Designing a minibinder for a secreted Streptomycetaceae protein

The starting design is an 80-residue minibinder that lays its first three strands against a secreted protein from Streptomycetaceae, possibly a single domain of it. All structures and outcomes here are computed, and none has been confirmed by experiment.

Target: MFDVLEIGVLPRGRRFPPSLRMLVNGEDVVAGAVGDGGRGPLVVEALPADGSGLLWATGEARRVVLGEPECSGGCCGFLTVVVQRLGGIVRWSGWEVPATGDALPEFHFDADRYDAEVRRVGGCSAGDGPGGVAPPRRD

Starting design: MKYDIDGYAILLAYDEEDKKDYLFISLYDKNGKKLKAETHKNVDISSKEISVPFLDLKFIIKKFTITNLKQVKEKYKEKQ

Computed backbone of the complex, before any changes:
């Protein structure tokens, strides 16, 4: 049974620019790890102007920052995970979780569905839906 | 250490880039919440019996047909 990733865009909040909400198996894994006042991946980092995506998976293991608590990642530690494609599976492993956050297990996504969801959010030029996000302006 | 385990899943994948087989094992509770998971690299899945440790358990996979996970998924999509 594959884990299921669903990505939505959260609008600019009081303390953070627009960010991604990530549901794994229907649960917001970032909120559990960083708390209500924290944030998930920023849209500008996940969808850079050069087209490469923070969440894009390759055969090379790459550690990515998925969020920070309200007290900042520098103070309280960032939420990070290692992303790697292994054949038809994208694996999230090696979590680093802020001290007050819940521990997280490895997740094993179907690579085609993972790529489609990441591409939907990162490659959509219109940016008019939860999965269609253009690189944002800061404001 | 106590886990309220109600089920498990085993996934196989072949990575064409490094030409290795990977075995992924996950544990779930009665509500379907994932409790823990591990990856076992470079598993010899041509054997009729594969023994892999996971936590304090030893899974023995004695017999199954092994295919490229991507090809299997594409095959099942067409039949549905």
């Amino acid at each position: 049974m594959f884990d299921v990733l669903e990505i939505g865009v959260l609008p600019r909040g009081r303390r953070f620019p627009p960010s991604l909400r990530m549901l794994v198996n229907g649960e917001d894994v970032v909120a559990g790890a960083v708390g209500d006042g924290g944030r998930g991946p920023l849209v500008v980092e996940a969808l850079p102007a050069d087209g490469s995506g923070l969440l894009w998976a390759t055969g090379e293991a790459r550690r990515v920052v998925l969020g920070e608590p309200e007290c900042s990642g520098g103070c309280c530690g960032f939420l990070t995970v290692v992303v790697q494609r292994l054949g038809g599976i994208v694996r999230w492993s090696g979590w680093e979780v802020p001290a007050t956050g819940d521990a997280l297990p490895e997740f094993h996504f179907d690579a085609d569905r993972y790529d489609a969801e990441v591409r939907r959010v990162g490659g959509c030029s219109a940016g008019d839906g939860p999965g269609g996000v253009a690189p944002p302006r800061r404001d | 250490m106590k886990y309220d385990i109600d089920g498990y899943a085993i996934l196989l994948a072949y990575d064409e880039e490094d030409k290795k087989d990977y075995l992924f094992i996950s544990l779930y509770d009665k509500n379907g919440k994932k409790l823990k998971a591990e990856t076992h690299k470079n598993v010899d899945i041509s054997s009729k019996e594969i023994s892999v440790p996971f936590l304090d358990l030893k899974f023995i996979i004695k017999k199954f047909t092994i295919t490229n996970l991507k090809q299997v998924k594409e095959k099942y999509k067409e039949k549905q």

The binder's L11, Y22, F24, Y28 and L69 cover a largely nonpolar surface formed by target M1, F2, L86, I89 and H108. Binder K34 forms a salt bridge with target D3, and binder T39 hydrogen-bonds to target R91 and E106. This design is the first baseline, and a mutant's replacements carry forward only if it outperforms the baseline of the moment.

What happens when the binder takes Y14L and T39Y?

Prediction: The mutant underperforms in silico. On strand 1, Y14 only grazes target G87, whereas T39 on strand 3 bonds to target R91 and E106. Tyrosine may be too large for that polar site, but the mutant cannot be placed reliably, and either replacement could be responsible.

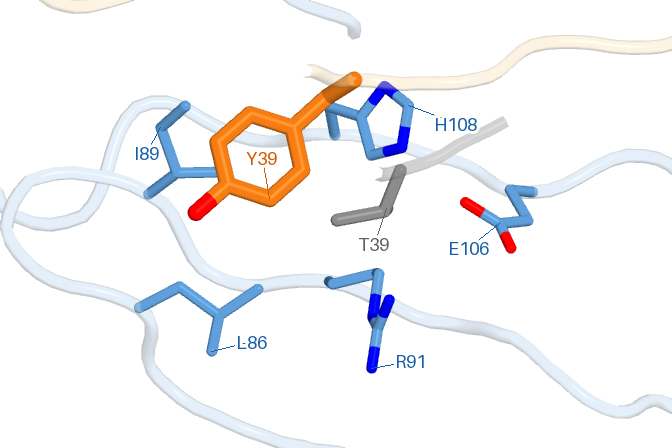
T39Y near target R91 and E106, with the old side chain gray, the new one orange and target residues blue. These views use one predicted model apiece and draw its polar contacts as dashes; some don't hold up in repeat predictions, and the text doesn't count them.

How do Y14Q and E38R fare?

Prediction: Computed affinity is essentially unchanged. Before and after, position 14 skims target G87, and position 38 skims target E106 and H108. Such marginal contact may be why even a charge reversal is tolerated.

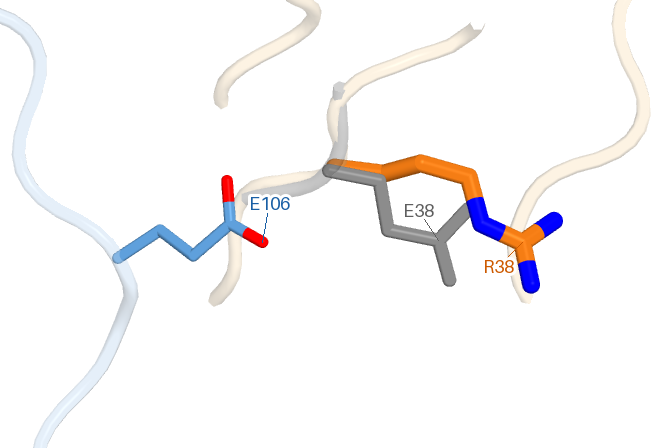
E38R beside target E106.

What about two aromatic replacements, L11F and K34Y?

Prediction: Modelled affinity decreases, and the binding mode becomes uncertain. In the baseline, L11 on strand 1 rests against target M1, F2 and I89. The loop residue K34 pairs with target D3, lies along P105 and F107, and hydrogen-bonds to the E106 backbone. Tyrosine cannot keep the salt bridge, and phenylalanine may crowd its site.

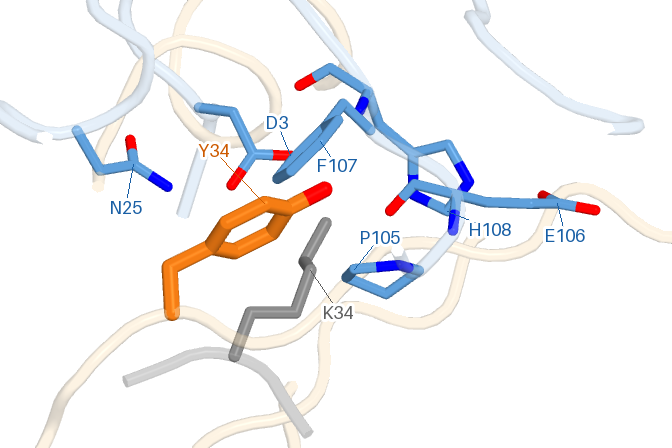
K34Y laid onto the baseline pose, near target D3, P105, E106 and F107.

What follows from replacing two charges through D15I and K36M?

Prediction: The mutant matches the baseline in silico. The binder shifts, and I15 meets target I89 where D15 met G87, while position 36 stays at the fringe of target P105. Binder A13 and E17 gain contacts, and Y28 trades target M1 for a hydrogen bond to D3. Meanwhile, L11 loses target F2 and T39 loses its bond to target R91, so gains and losses may cancel.

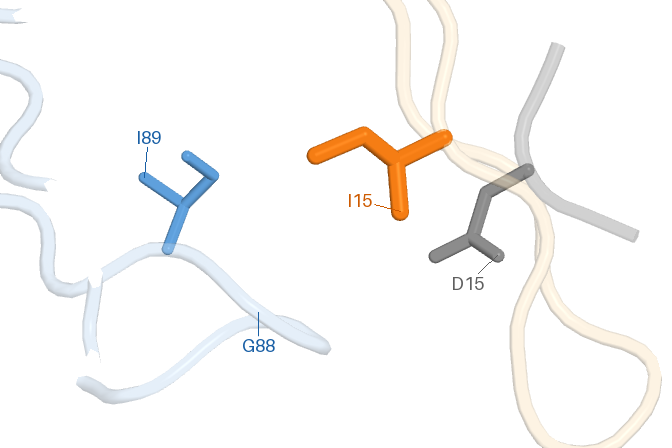
D15I near target G88 and I89, with the old binder laid onto the new pose.

How does the binder respond to K34D and L69R?

Prediction: Expected affinity decreases, with no dependable placement on the target. Aspartate would face the like charge of target D3, and arginine would bring a charge to where the loop residue L69 touches target F2 and I89. Either mismatch could explain the result.

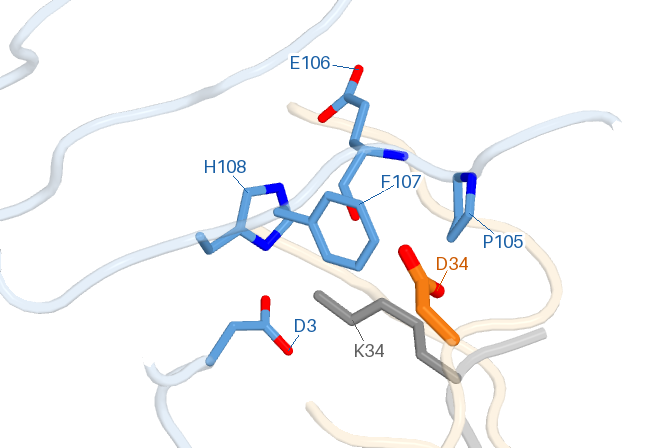
K34D laid onto the baseline pose, near target D3 and E106.

What if the replacements are hydrophobic, K34L and T39W?

Prediction: This pair underperforms in silico, and its contacts are unresolved. Leucine has no charge to offer target D3, while tryptophan lacks the small hydroxyl group that suits target R91 and E106. Nonpolar bulk seems a poor substitute for these polar links.

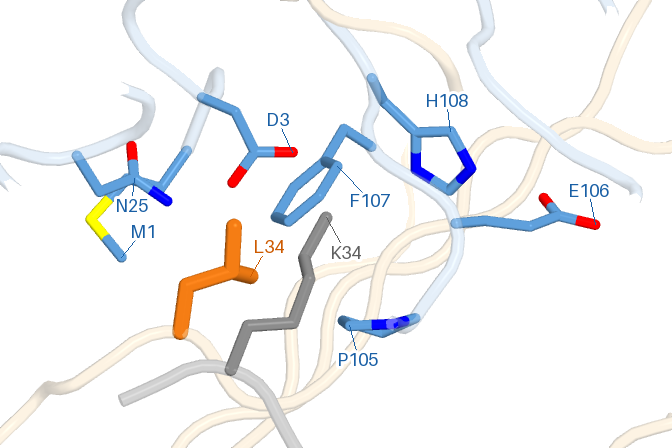
K34L laid onto the baseline pose, near target D3, P105 and F107.

Where do E38T and T39D, neighbors on strand 3, lead?

Prediction: Computed affinity decreases, and no clear binding arrangement emerges. E38 is peripheral, but T39 bonds to both target R91 and E106. Aspartate might suit the arginine yet repel the glutamate, although its effect is not isolated.

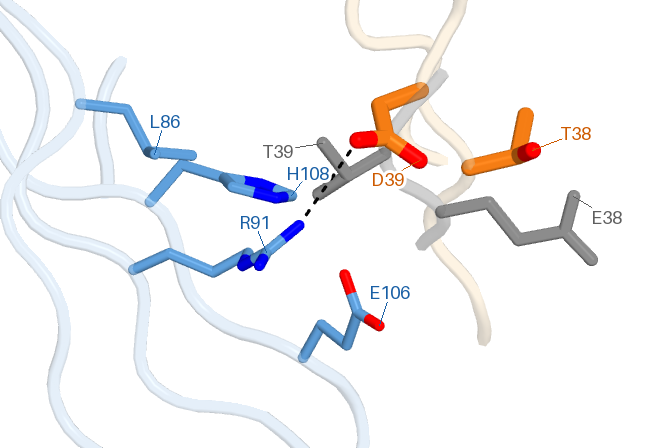
E38T and T39D near target R91, E106 and H108.

What do two asparagines, F24N and K73N, do?

Prediction: The mutant underperforms in silico and has no trustworthy docked position. F24 on strand 2 ordinarily sits against target L86, I89 and H108, and K73 on strand 6 touches target D110. A small amide probably cannot cover the surface that the ring does, though losing the lysine may also matter.

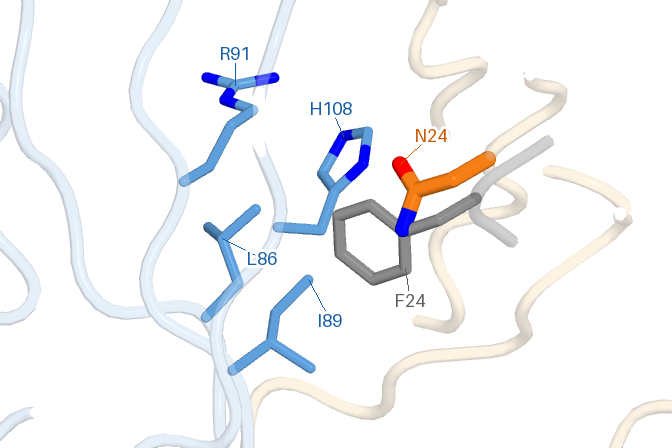
F24N near target L86, I89 and H108.

How do L11M and A13D, both on strand 1, compare?

Prediction: Modelled affinity holds about steady. M11 keeps the leucine's partners and adds target H108, while D13 turns a glancing contact into a hydrogen bond to the target G88 backbone. Binder T39 trades its bond to target R91 for one to H108. New contacts evidently need not bring a net gain.

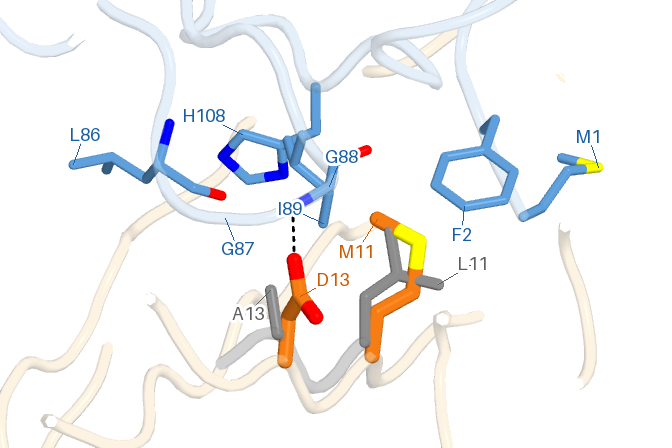
L11M and A13D near target M1, F2, G88, I89 and H108.

What comes of G7F together with A37G?

Prediction: The mutant outperforms in silico and becomes the baseline. G7 had no lasting contact, but F7 reaches from strand 1 to target M1, whose nonpolar side chain suits a ring. On strand 3, G37 largely gives up alanine's contact with target E106. Elsewhere, binder A9 meets target M1, and S26 and Y28 gain hydrogen bonds to target H108 and D3, respectively. The pair may let the strands seat more closely.

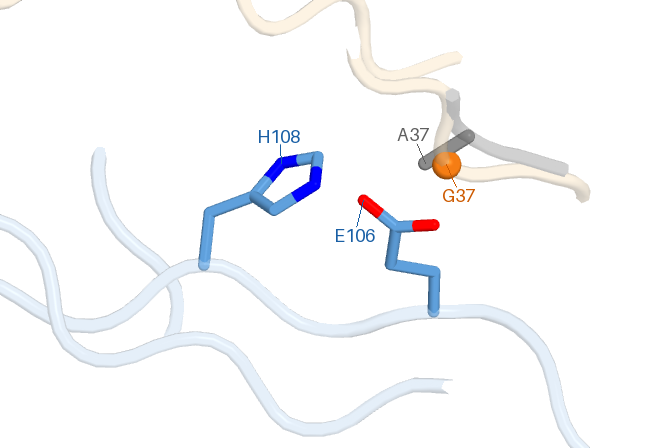
A37G beside target E106 and H108.

What is the effect of S26T and E38M?

Prediction: Expected affinity decreases sharply, leaving the binder's position in doubt. S26 on strand 2 hydrogen-bonds to target H108, while E38 only brushes the target. Threonine keeps a hydroxyl, but its extra methyl may not fit, and a contribution from methionine cannot be excluded.

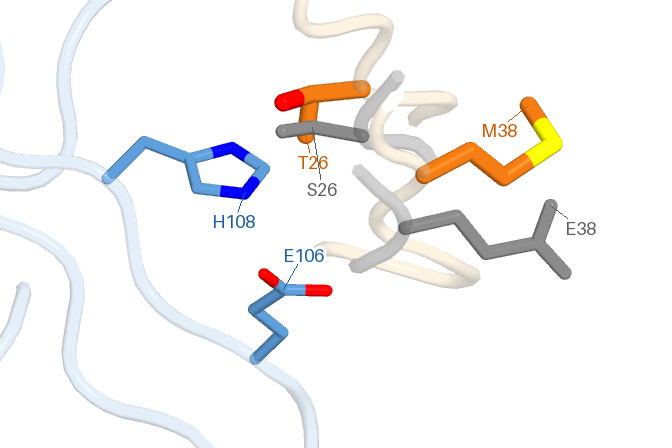
S26T and E38M near target E106 and H108.

And S26N paired with G37D?

Prediction: This mutant underperforms by a wide margin in silico, with no reliable fit. S26 and G37 both lie by target H108, and both replacements add bulk. Crowding is a plausible cause, perhaps along with repulsion between D37 and target E106.

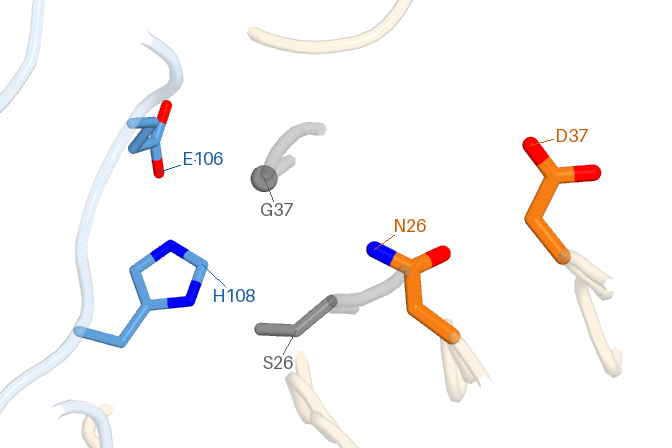
S26N and G37D laid onto the baseline pose, near target E106 and H108.

How does strand 2 take F24H and Y28R?

Prediction: Computed affinity decreases greatly, and the new contacts cannot be established. Histidine is smaller and more polar than F24, so it probably suits target L86 and I89 less well. Arginine could in principle pair with target D3, but it replaces a tyrosine that already bonds there and touches target M1.

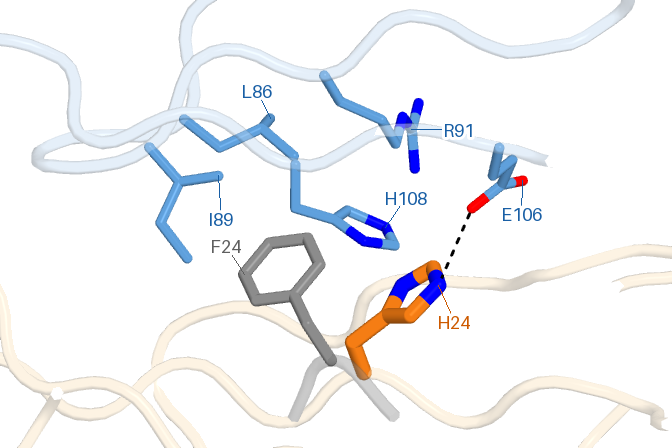
F24H near target L86, I89 and H108.

What about F24V and I25P on the same strand?

Prediction: The mutant underperforms in silico and finds no convincing placement. Valine is nonpolar but may be too short to span target L86, I89 and H108 as F24 does. I25 hardly reaches target H108, but proline there could distort the strand.

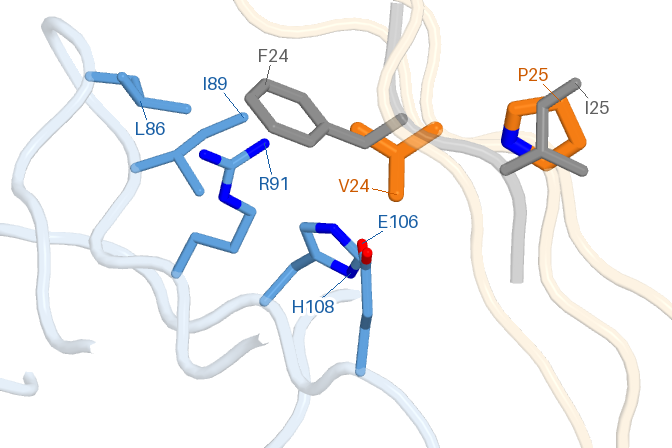
F24V and I25P near target L86, I89 and H108.

What happens with D15N and T67E?

Prediction: Modelled affinity increases, and both replacements join the baseline. D15 simply rested on target G87, whereas N15 hydrogen-bonds to that residue's backbone and touches target L86. Unlike a carboxylate, an amide can donate a hydrogen bond, which may help. Loop position 67 has no stable target contact in either form, though an indirect effect is possible.

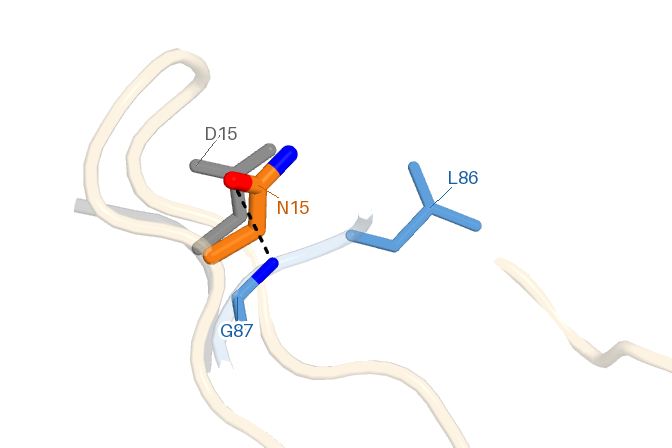
D15N beside target L86 and G87.

How do Y22W and K34F turn out?

Prediction: This pair underperforms heavily in silico, and its binding geometry is uncertain. Tryptophan may be too bulky where Y22 on strand 2 meets target L86. Phenylalanine, like the other substitutes for K34, cannot form the salt bridge to target D3.

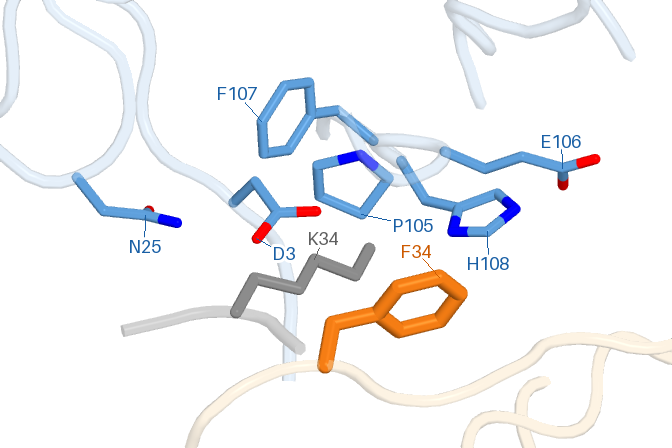
K34F near target D3, P105, E106 and F107.

What do L11I and Q71P bring?

Prediction: Expected affinity increases, making this the new baseline. By now L11 touches only target F2, and I11 reaches I89 as well. In the loop, Q71 had no consistent partner, but P71 lies against target M1 and F2, and nearby L69 regains target F2 and I89. Fuller coverage of this nonpolar patch probably helps, though the credit cannot be divided.

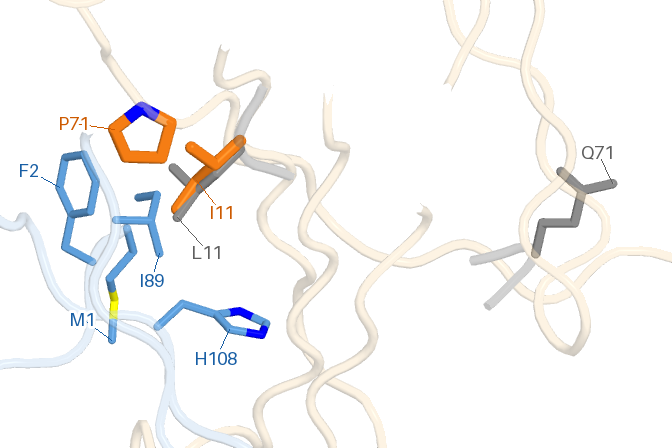
L11I and Q71P near target M1, F2 and I89.

What results from I25L and S51I?

Prediction: The mutant outperforms the baseline in silico, and both replacements are kept. Position 25 still only grazes target H108, position 51 on strand 4 still has no steady partner, and binder I11 loses target I89. The contacts do not explain this gain.

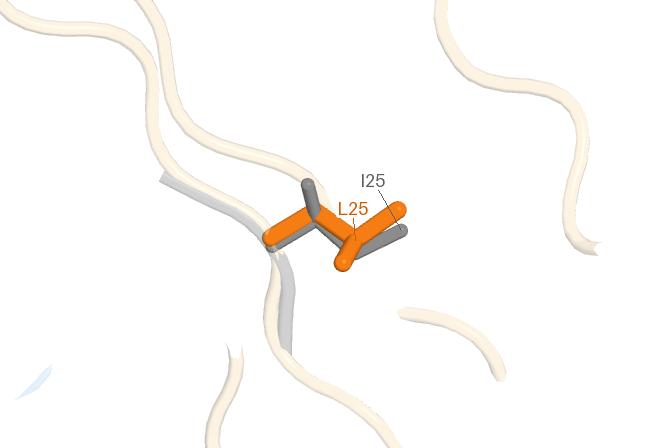
I25L, with no target residue close enough to be drawn.

That mutant is the best design overall. It carries G7F, L11I, D15N, I25L, A37G, S51I, T67E and Q71P, far outperforms the start in silico, and has a confidently predicted interface.

Final design: MKYDIDFYAIILAYNEEDKKDYLFLSLYDKNGKKLKGETHKNVDISSKEIIVPFLDLKFIIKKFTIENLKPVKEKYKEKQ

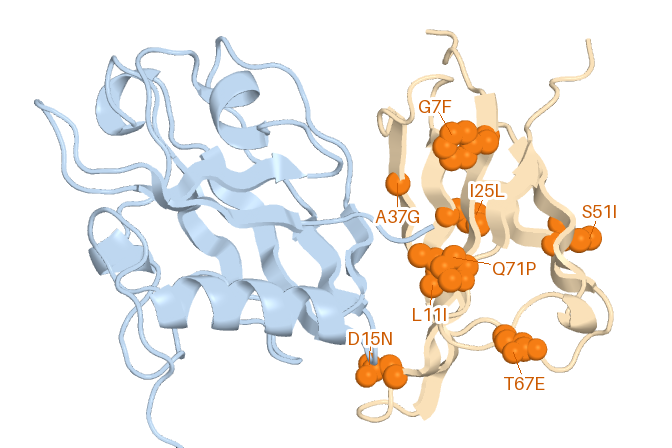
The final complex, with the target pale blue, the binder pale orange and side chains that differ from the start as orange spheres.

Against this target, the predictions favor broad nonpolar coverage. Binder F7, A9, I11, L69 and P71 gather around target M1 and F2, with L69 also reaching G88 and I89. The aromatic Y22 meets target L86, and F24 spans target L86, I89 and H108.

They also favor specific polar partners: lysine at binder position 34 for target D3 and the E106 backbone, threonine at 39 for target R91 and E106, serine at 26 for target H108, and asparagine at 15 for the target G87 backbone.

Because the replacements come in pairs, advice on any single position is an inference. The predictions argue against removing the positive charge at 34, shrinking F24 or making it polar, enlarging S26 or T39, and placing acidic side chains beside target D3 or E106.